# A nanobody against a HigA2-like helix-turn-helix domain

At the end of one target helix sat a phenylalanine, its aromatic ring touched by both CDR1 and CDR2 of our starting nanobody. The target was a HigA2-like helix-turn-helix domain-containing protein from Glomeromycetes, and the binder was a VHH of 113 residues.

Target sequence: MEKVIKRMTRPGYRRINQGLLPNATTEEKLKYQLCQNISRHTRENNLAEKELGKKLGIDQVKVEYILFAHINKLILGELVAYVDNLHIPLEIKISSQDGRPETTPHRTH

Starting nanobody: QVQLQESGGGLVQAGGSLRLSCAASGNIYETFPMGWYRQAPGKEREFVAAINWFGFTSYADSVKGRFTISRDNAKNTVYLQMNSLKPEDTAVYYCASPFGDYWGQGTQVTVSS

The two are predicted to dock like this:
Amino acid sequence: MEKVIKRMTRPGYRRINQGLLPNATTEEKLKYQLCQNISRHTRENNLAEKELGKKLGIDQVKVEYILFAHINKLILGELVAYVDNLHIPLEIKISSQDGRPETTPHRTH
Amino acid sequence: QVQLQESGGGLVQAGGSLRLSCAASGNIYETFPMGWYRQAPGKEREFVAAINWFGFTSYADSVKGRFTISRDNAKNTVYLQMNSLKPEDTAVYYCASPFGDYWGQGTQVTVSS
Repeated sequence: MEKVIKRMTRPGYRRINQGLLPNATTEEKLKYQLCQNISRHTRENNLAEKELGKKLGIDQVKVEYILFAHINKLILGELVAYVDNLHIPLEIKISSQDGRPETTPHRTH
Repeated sequence: QVQLQESGGGLVQAGGSLRLSCAASGNIYETFPMGWYRQAPGKEREFVAAINWFGFTSYADSVKGRFTISRDNAKNTVYLQMNSLKPEDTAVYYCASPFGDYWGQGTQVTVSS
């Protein structure tokens, strides 16, 4: 029991489950949110996992990475492209240090 | 802070069944995927099963058809129904978020011949 627990606390062991919390980077948070939006869309439109893969032109391993938010296996840009492909509404807000939104109208993430 | 508490482990004969539970406390990222991992003495931790908030499931090949993961989102609880247990399923079973550092203390499952 104790030997098993020690192995699970090794630094490399923790990195398998990169924590969105605490200390997730903005990129990690965005990837996570995009994965959840795709998963919600897939369920709400009654798509099978194979149908999602066909729609996005990706294999079932990548589909699993998306549905279970394996964000360390995913690139932010590809997730944005998948969201666009599925026509999922996406709004990204960038705030100033005092919380006011930026006024720049055209940004791609 | 999220805390995870496993329960339901024990000693069972081969061919038997057990149901594990993992109760989560805390209220951050309710849509966070949850999973079960296991570790036998002298072996690396291995993935067993995962379920996301929207009901999609994934299983390790070694447990497909025998184990079923399910989730009660209103109770923040994840379940692992283990049927047709084999001695090689003997391990400490941990509930975890696949992407967080949220781990339970573990529950021992021992399957005797």

That phenylalanine was Phe68. Numbering ran sequentially along each chain, without an antibody scheme. Every structure and outcome here was computed, and none was measured. Replacements were always in the binder, and the partners named for them belong to the target. Each design was compared with the parent sequence, meaning the best one so far.

## 1. Positions 56 and 102

We began with phenylalanine 56 to asparagine and tyrosine 102 to serine. Phe56, in CDR2, had rested against the target's Thr42, Arg43, Glu49 and Leu67, while Tyr102, in CDR3, had no consistent partner.

The design ranked far worse, and no reliable complex emerged. Asparagine offers little nonpolar surface, so losing the ring at 56 was the likelier cause, though untested alone.

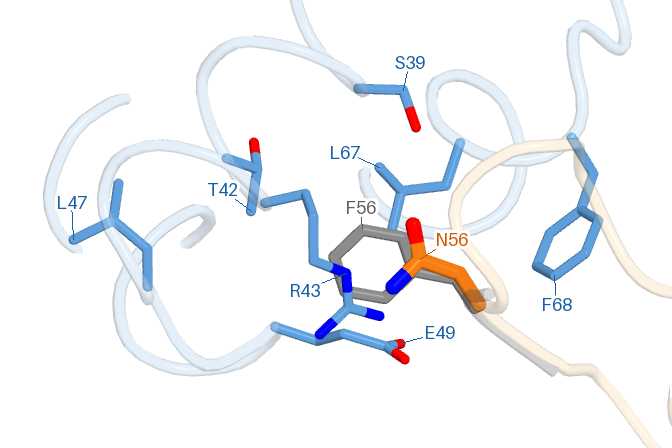
Phenylalanine 56 to asparagine, overlaid near Thr42, Arg43, Glu49 and Leu67, with the old side chain gray, the new one orange and target residues blue. Dashes in these pictures mark polar contacts in a single prediction; the text goes by what most predictions agree on, which may be fewer bonds.

## 2. Position 33

Next came proline 33 to valine, in CDR1, where proline had leaned on the target's Phe68.

This was a better predicted binder and became the parent sequence. Valine kept that contact, the pose adjusted, and the binder's Phe32 gained Gln36, Ser39 and Ala69 as partners. Releasing proline's backbone constraint may have let the loop settle closer.

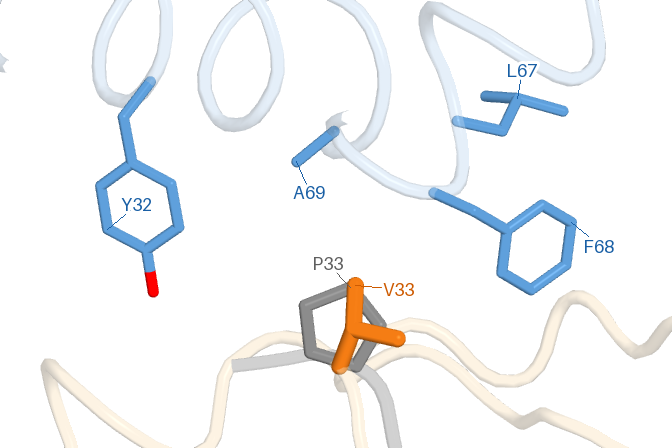
Proline 33 to valine, beside Leu67, Phe68 and Ala69.

## 3. Position 33 again

Valine 33 to isoleucine added one carbon to the side chain facing Phe68.

The ranking was essentially unchanged, so valine stayed. Isoleucine met the same ring in a shifted pose, suggesting that either branched hydrophobic residue could serve.

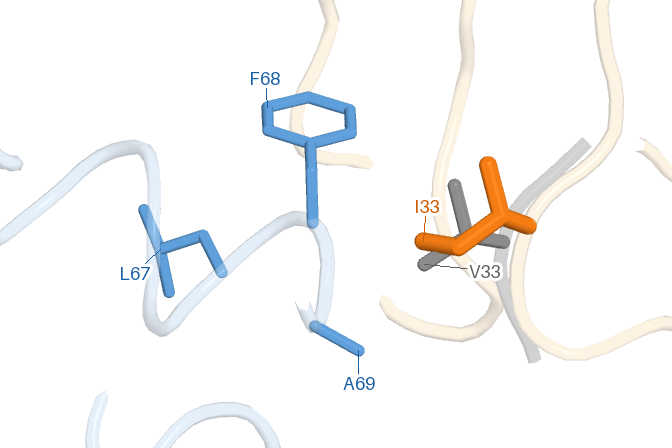
Valine 33 to isoleucine, beside Leu67, Phe68 and Ala69.

## 4. Position 56

Phenylalanine 56 to isoleucine exchanged the ring lying against Thr42, Arg43, Glu49 and Leu67 for a branched chain.

The calculation disfavored it. The nanobody docked differently, with Ile56 against the target's Asn72. Hydrophobicity alone seemed insufficient here; a flat ring probably fitted better along the nonpolar stems of arginine and glutamate.

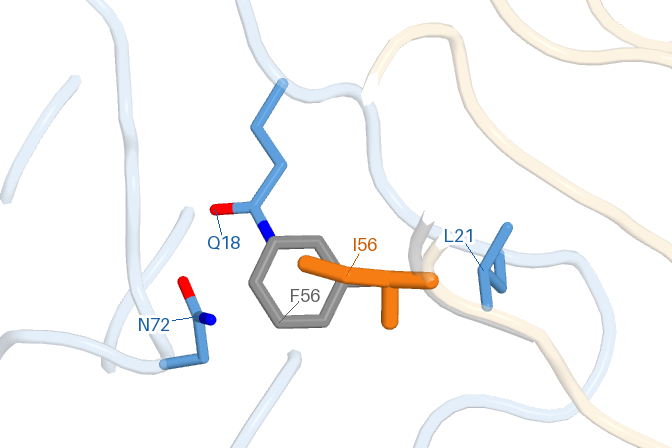
Phenylalanine 56 to isoleucine, overlaid in the new pose near Gln18, Leu21 and Asn72.

## 5. Positions 30, 32, 33 and 99

This design combined glutamate 30 to aspartate, phenylalanine 32 to tyrosine, valine 33 to alanine and phenylalanine 99 to leucine. Glu30 had grazed the target's Tyr32, and Phe32 had nestled among Tyr32, Gln36, Ser39 and Ala69. Val33 had touched Phe68, and Phe99 had reached Leu20 and Tyr32.

It was predicted to bind far worse, with no dependable pose. Shrinking two hydrophobic contacts while adding a hydroxyl to a third may have been too much at once.

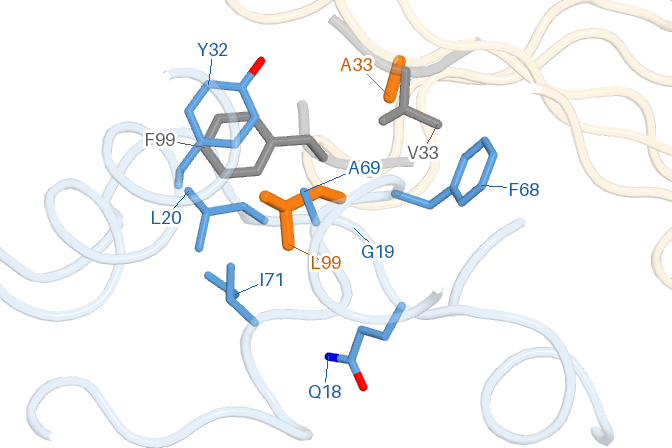
Phenylalanine 99 to leucine and valine 33 to alanine, overlaid near Leu20, Tyr32 and Phe68.

## 6. Positions 55 and 101

We then had glycine 55 to glutamate and aspartate 101 to alanine. Gly55 had only brushed Arg43, and Asp101 had skimmed Ile5 and Met8.

The design ranked level with the parent sequence, which was retained. Ala101 touched Pro22, but Glu55 remained marginal to Arg43. Opposite charges nearby did not guarantee a salt bridge.

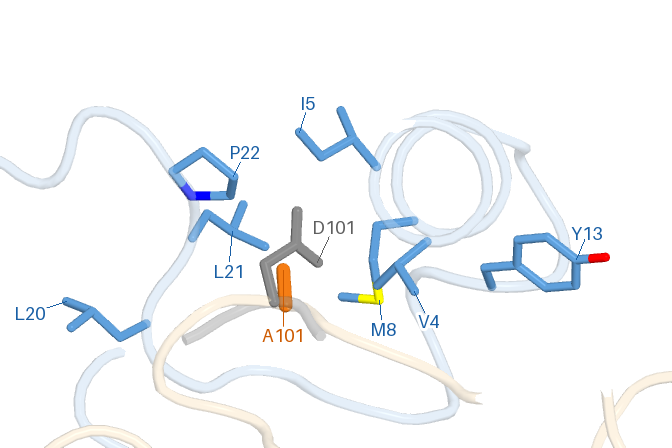
Aspartate 101 to alanine, near Ile5, Met8 and Pro22.

## 7. Positions 29, 55, 56 and 58

Here the replacements were tyrosine 29 to threonine, glycine 55 to methionine, phenylalanine 56 to leucine and serine 58 to arginine. Tyr29 had contacted the target's Tyr32, including a backbone hydrogen bond. Gly55 and Phe56 had flanked Arg43, and Ser58 had hydrogen-bonded to Glu64 while touching Phe68.

It underperformed badly in silico, yielding no trustworthy complex. Losing two aromatic contacts was a plausible cause, although the four effects could not be separated.

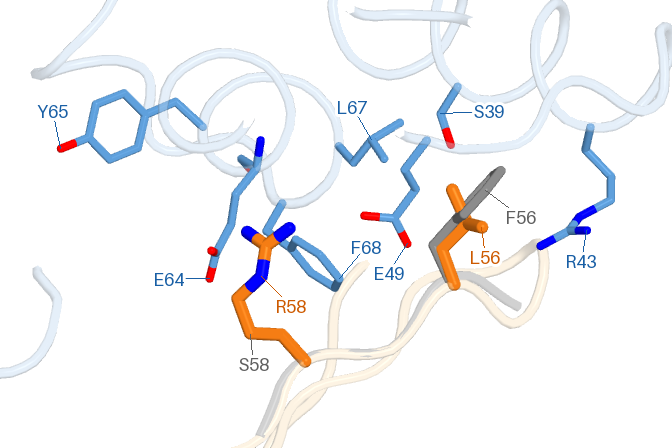
Serine 58 to arginine and phenylalanine 56 to leucine, overlaid near Arg43, Glu64 and Phe68.

## 8. Positions 32 and 54

Phenylalanine 32 to asparagine was paired with phenylalanine 54 to leucine. Both rings had lain along one target helix, Phe32 by Tyr32, Gln36 and Ser39, and Phe54 by Ser39, Arg40 and Arg43.

The result was a much poorer predicted binder that could not be placed with confidence. The smaller side chains presumably covered too little of that helix.

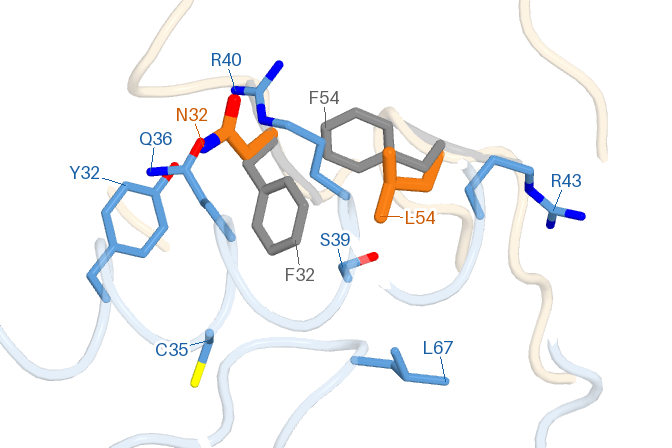
Phenylalanine 32 to asparagine and phenylalanine 54 to leucine, overlaid near Gln36, Ser39 and Arg43.

## 9. Position 101

Aspartate 101 to tryptophan put a large ring where CDR3 had only skimmed Ile5 and Met8.

The calculation showed no real preference, and aspartate stayed. Trp101 reached Leu21, and the pose shifted to bring the binder's framework Tyr37 against Ile5. These added contacts brought no clear gain, perhaps because they were peripheral.

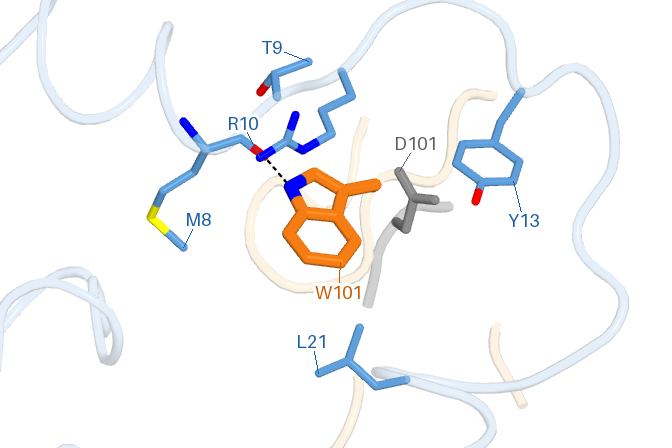
Aspartate 101 to tryptophan, overlaid in the new pose near Met8, Tyr13 and Leu21.

## 10. Positions 56, 58, 100 and 101

This design carried phenylalanine 56 to tyrosine, serine 58 to arginine, glycine 100 to leucine and aspartate 101 to glycine. Phe56 had occupied the patch around Arg43 and Leu67, and Ser58 had bonded to Glu64. Gly100 had brushed Leu20 and Pro22, and Asp101 had brushed Ile5 and Met8.

It ranked far worse. In a different pose, Tyr56 met Asn72, while Arg58 contacted Leu21 and Asn23 and formed a salt bridge with Glu28. Neither CDR3 replacement found a steady partner. The new salt bridge apparently could not offset leaving the original site.

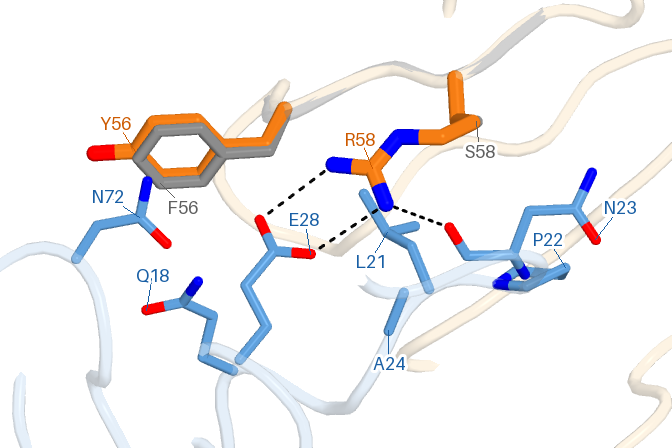
Phenylalanine 56 to tyrosine and serine 58 to arginine, overlaid in the new pose near Asn23, Glu28 and Asn72.

## 11. Positions 54, 56, 99 and 101

Next were phenylalanine 54 to tryptophan, phenylalanine 56 to isoleucine, phenylalanine 99 to glutamine and aspartate 101 to isoleucine. The CDR2 rings had shared Arg43, Phe99 had touched Leu20 and Tyr32, and Asp101 had been marginal.

The calculation strongly disfavored this combination. The binder relocated, putting Trp54 against Ile16, Asn17, Gln18 and His70, while positions 99 and 101 had no stable contacts. Ile56 again met Asn72, so it may have driven the move, as it had alone.

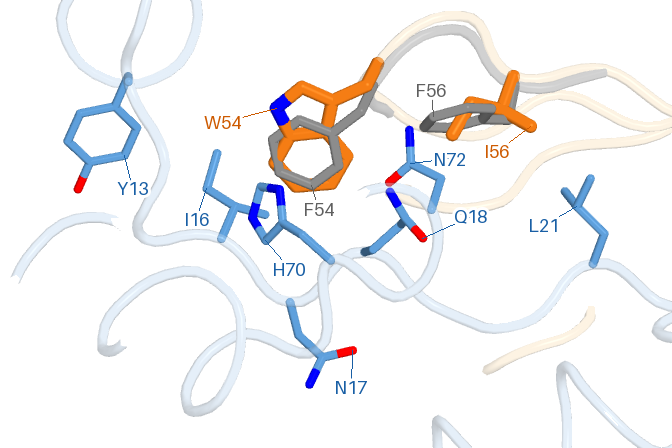
Phenylalanine 54 to tryptophan and phenylalanine 56 to isoleucine, overlaid in the new pose near Gln18, His70 and Asn72.

## 12. Positions 32, 54, 56 and 101

Phenylalanine 32 to glycine came with phenylalanine 54 to tyrosine, phenylalanine 56 to methionine and aspartate 101 to asparagine. The three rings had covered the target from Tyr32 to Glu49, while Asp101 had sat near Ile5 and Met8.

Predicted binding was far worse. In another pose, Tyr54 lay among Gln18, Asn72 and Lys73 and hydrogen-bonded to His70. Gly32 and Met56 made only glancing contacts, and Asn101 had no lasting one. Too little aromatic surface probably remained to hold the original arrangement.

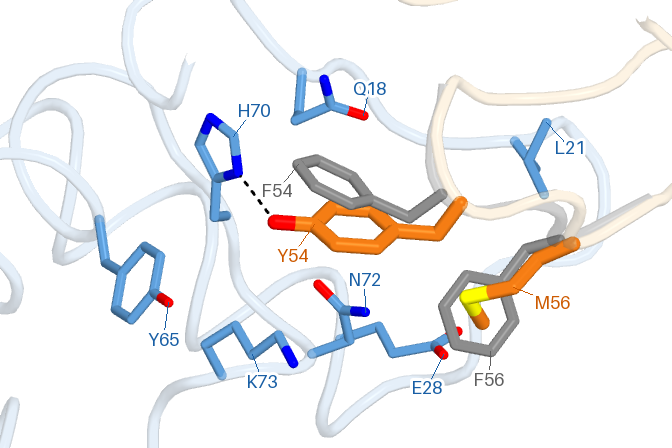
Phenylalanine 54 to tyrosine and phenylalanine 56 to methionine, overlaid in the new pose near Gln18, His70 and Asn72.

## 13. Positions 32, 54, 56 and 102

We next saw phenylalanine 32 to threonine, phenylalanine 54 to tryptophan, phenylalanine 56 to histidine and tyrosine 102 to alanine. The phenylalanines had gathered around Ser39 and Arg43, whereas Tyr102 had lacked a regular partner.

This was a far poorer predicted binder, without a credible pose. Positions 54 and 56 stayed aromatic, but their altered size and polarity, together with the missing ring at 32, may have spoiled the fit.

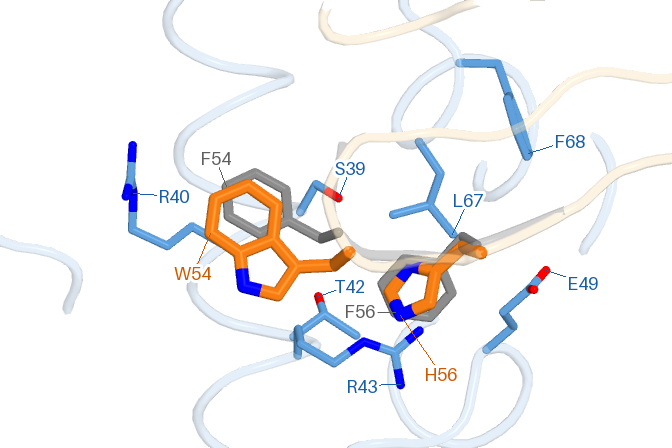
Phenylalanine 54 to tryptophan and phenylalanine 56 to histidine, overlaid near Ser39, Arg43 and Leu67.

## 14. Positions 30 and 98

Glutamate 30 to leucine was joined by proline 98 to glycine. Glu30 had grazed the target's Tyr32, and Pro98 had grazed the loop of Asn17, Gln18 and Gly19.

The design outperformed the parent sequence in silico, and both replacements were carried forward. Leu30 settled against Leu20, while Gly98 had no steady partner. As the pose shifted, the binder's Tyr29 gained a hydrogen bond to Gln33 and its Phe32 reached Cys35. The leucine pairing, a more flexible CDR3, or both could have helped.

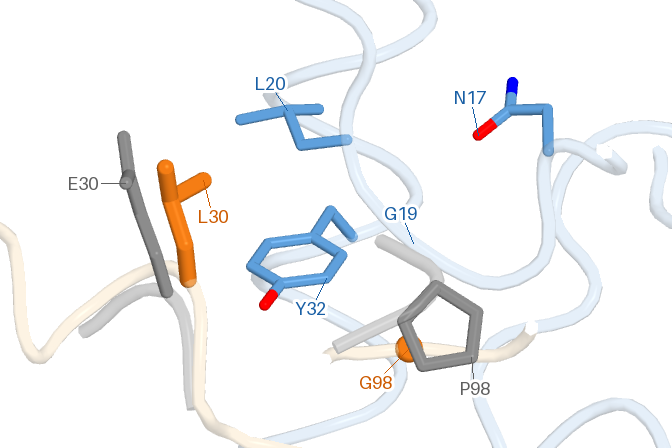
Proline 98 to glycine and glutamate 30 to leucine, near Asn17, Leu20 and Tyr32.

## 15. Positions 32, 33, 54 and 58

This design brought phenylalanine 32 to valine, valine 33 to histidine, phenylalanine 54 to leucine and serine 58 to glycine. The rings had lined the helix from Tyr32 to Arg43. Val33 and Ser58 had touched Phe68, with Ser58 also bonding to Glu64.

It ranked far worse, and its placement was unreliable. Both the helix contacts and those around Phe68 had been altered, so either could have been responsible.

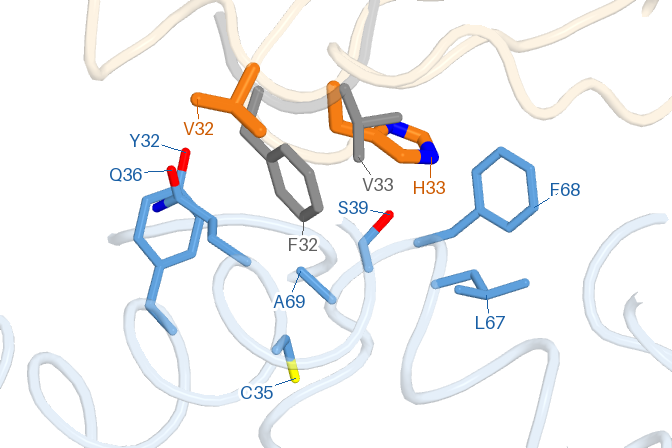
Phenylalanine 32 to valine and valine 33 to histidine, overlaid near Cys35, Gln36 and Phe68.

## 16. Positions 55, 57, 58 and 99

Here we had glycine 55 to tryptophan, threonine 57 to arginine, serine 58 to lysine and phenylalanine 99 to glycine. Gly55 had brushed Arg43, and Thr57 had brushed Glu49 and Phe68. Ser58 had bonded to Glu64 beside Phe68, and Phe99 by now lay against Phe68 and His70.

The calculation favored this design, which became the parent sequence. In a shifted pose, Lys58 lay along Phe68, formed a salt bridge with Glu64 and hydrogen-bonded to His70. Trp55 made a backbone hydrogen bond to Arg43, while Arg57 and Gly99 touched the target only lightly. Lysine's nonpolar stem and charged tip suited those neighbors, though its contribution was not isolated.

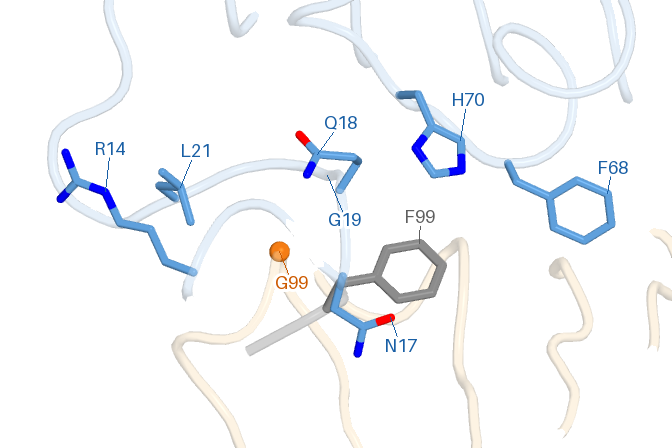
Phenylalanine 99 to glycine, near Gln18, Gly19, Phe68 and His70.

## 17. Positions 32 and 99

Phenylalanine 32 to tyrosine was combined with glycine 99 to valine. Phe32 had been surrounded by the target's Tyr32, Cys35, Gln36, Ser39 and Ala69, and Gly99 had skimmed Gln18 and Gly19.

The design was predicted to bind worse. The new tyrosine hydrogen-bonded to Ser39 and the backbone of Leu67 but lost Cys35, while Val99 reached Leu20 and Tyr32. With the pose shifted, the binder's Asn52 gained Phe68 and its Arg45 no longer lay against Tyr13. The new bonds may not have repaid the cost of burying a hydroxyl, though valine could also have contributed.

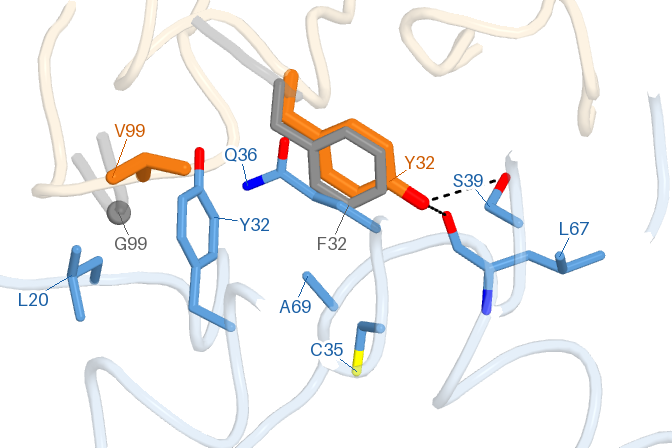
Phenylalanine 32 to tyrosine and glycine 99 to valine, near Leu20, Cys35, Ser39 and Leu67.

## 18. Positions 58 and 100

Lysine 58 to asparagine came with glycine 100 to threonine. Lys58 had engaged Glu64, Phe68 and His70, while Gly100 had just reached Tyr13.

It ranked about the same, leaving the parent sequence in place. Asn58 hydrogen-bonded to Glu64 and touched Phe68, and Thr100 had no consistent partner. The pose shifted, and the binder's Arg45 stopped resting on Tyr13. The salt bridge therefore seemed dispensable, with a neutral hydrogen bond able to stand in.

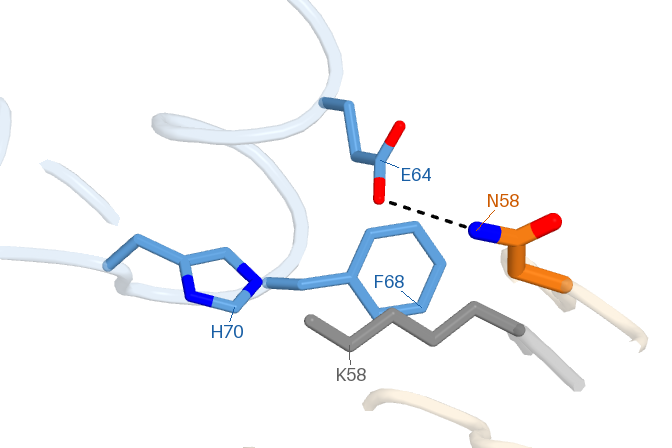
Lysine 58 to asparagine, beside Glu64, Phe68 and His70.

## What this target wanted

The best overall was design 16, which ranked far better than the start and had a confidently predicted interface. It carried the binder replacements Leu30, Val33, Trp55, Arg57, Lys58, Gly98 and Gly99.

Final nanobody: QVQLQESGGGLVQAGGSLRLSCAASGNIYLTFVMGWYRQAPGKEREFVAAINWFWFRKYADSVKGRFTISRDNAKNTVYLQMNSLKPEDTAVYYCASGGGDYWGQGTQVTVSS

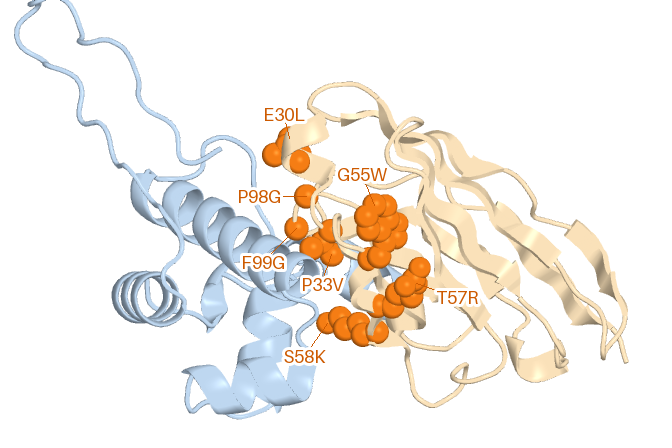
The final complex, with the target pale blue, the binder pale orange and side chains that differ from the start as orange spheres.

The predictions favored phenylalanines at binder positions 32, 54 and 56, spread along the target helix from Tyr32 to Arg43 and across to Leu67. Every design that replaced any of them ranked worse, although only position 56 was tested alone. The binder's Tyr29 and Asn52 added hydrogen bonds to that same helix, and Asn52 was never varied.

Around the target's Phe68, the calculation preferred valine or isoleucine to proline at position 33, and accepted serine, lysine or asparagine at 58, each able to bond with Glu64. Leucine at 30, facing Leu20, Trp55 beside Arg43, and glycines at 98 and 99 were favored as parts of combinations. Position 101 tolerated very different side chains.

What the predictions argued against was trading the three phenylalanines for smaller or more polar residues, or giving up their close fit for new hydrogen bonds and salt bridges.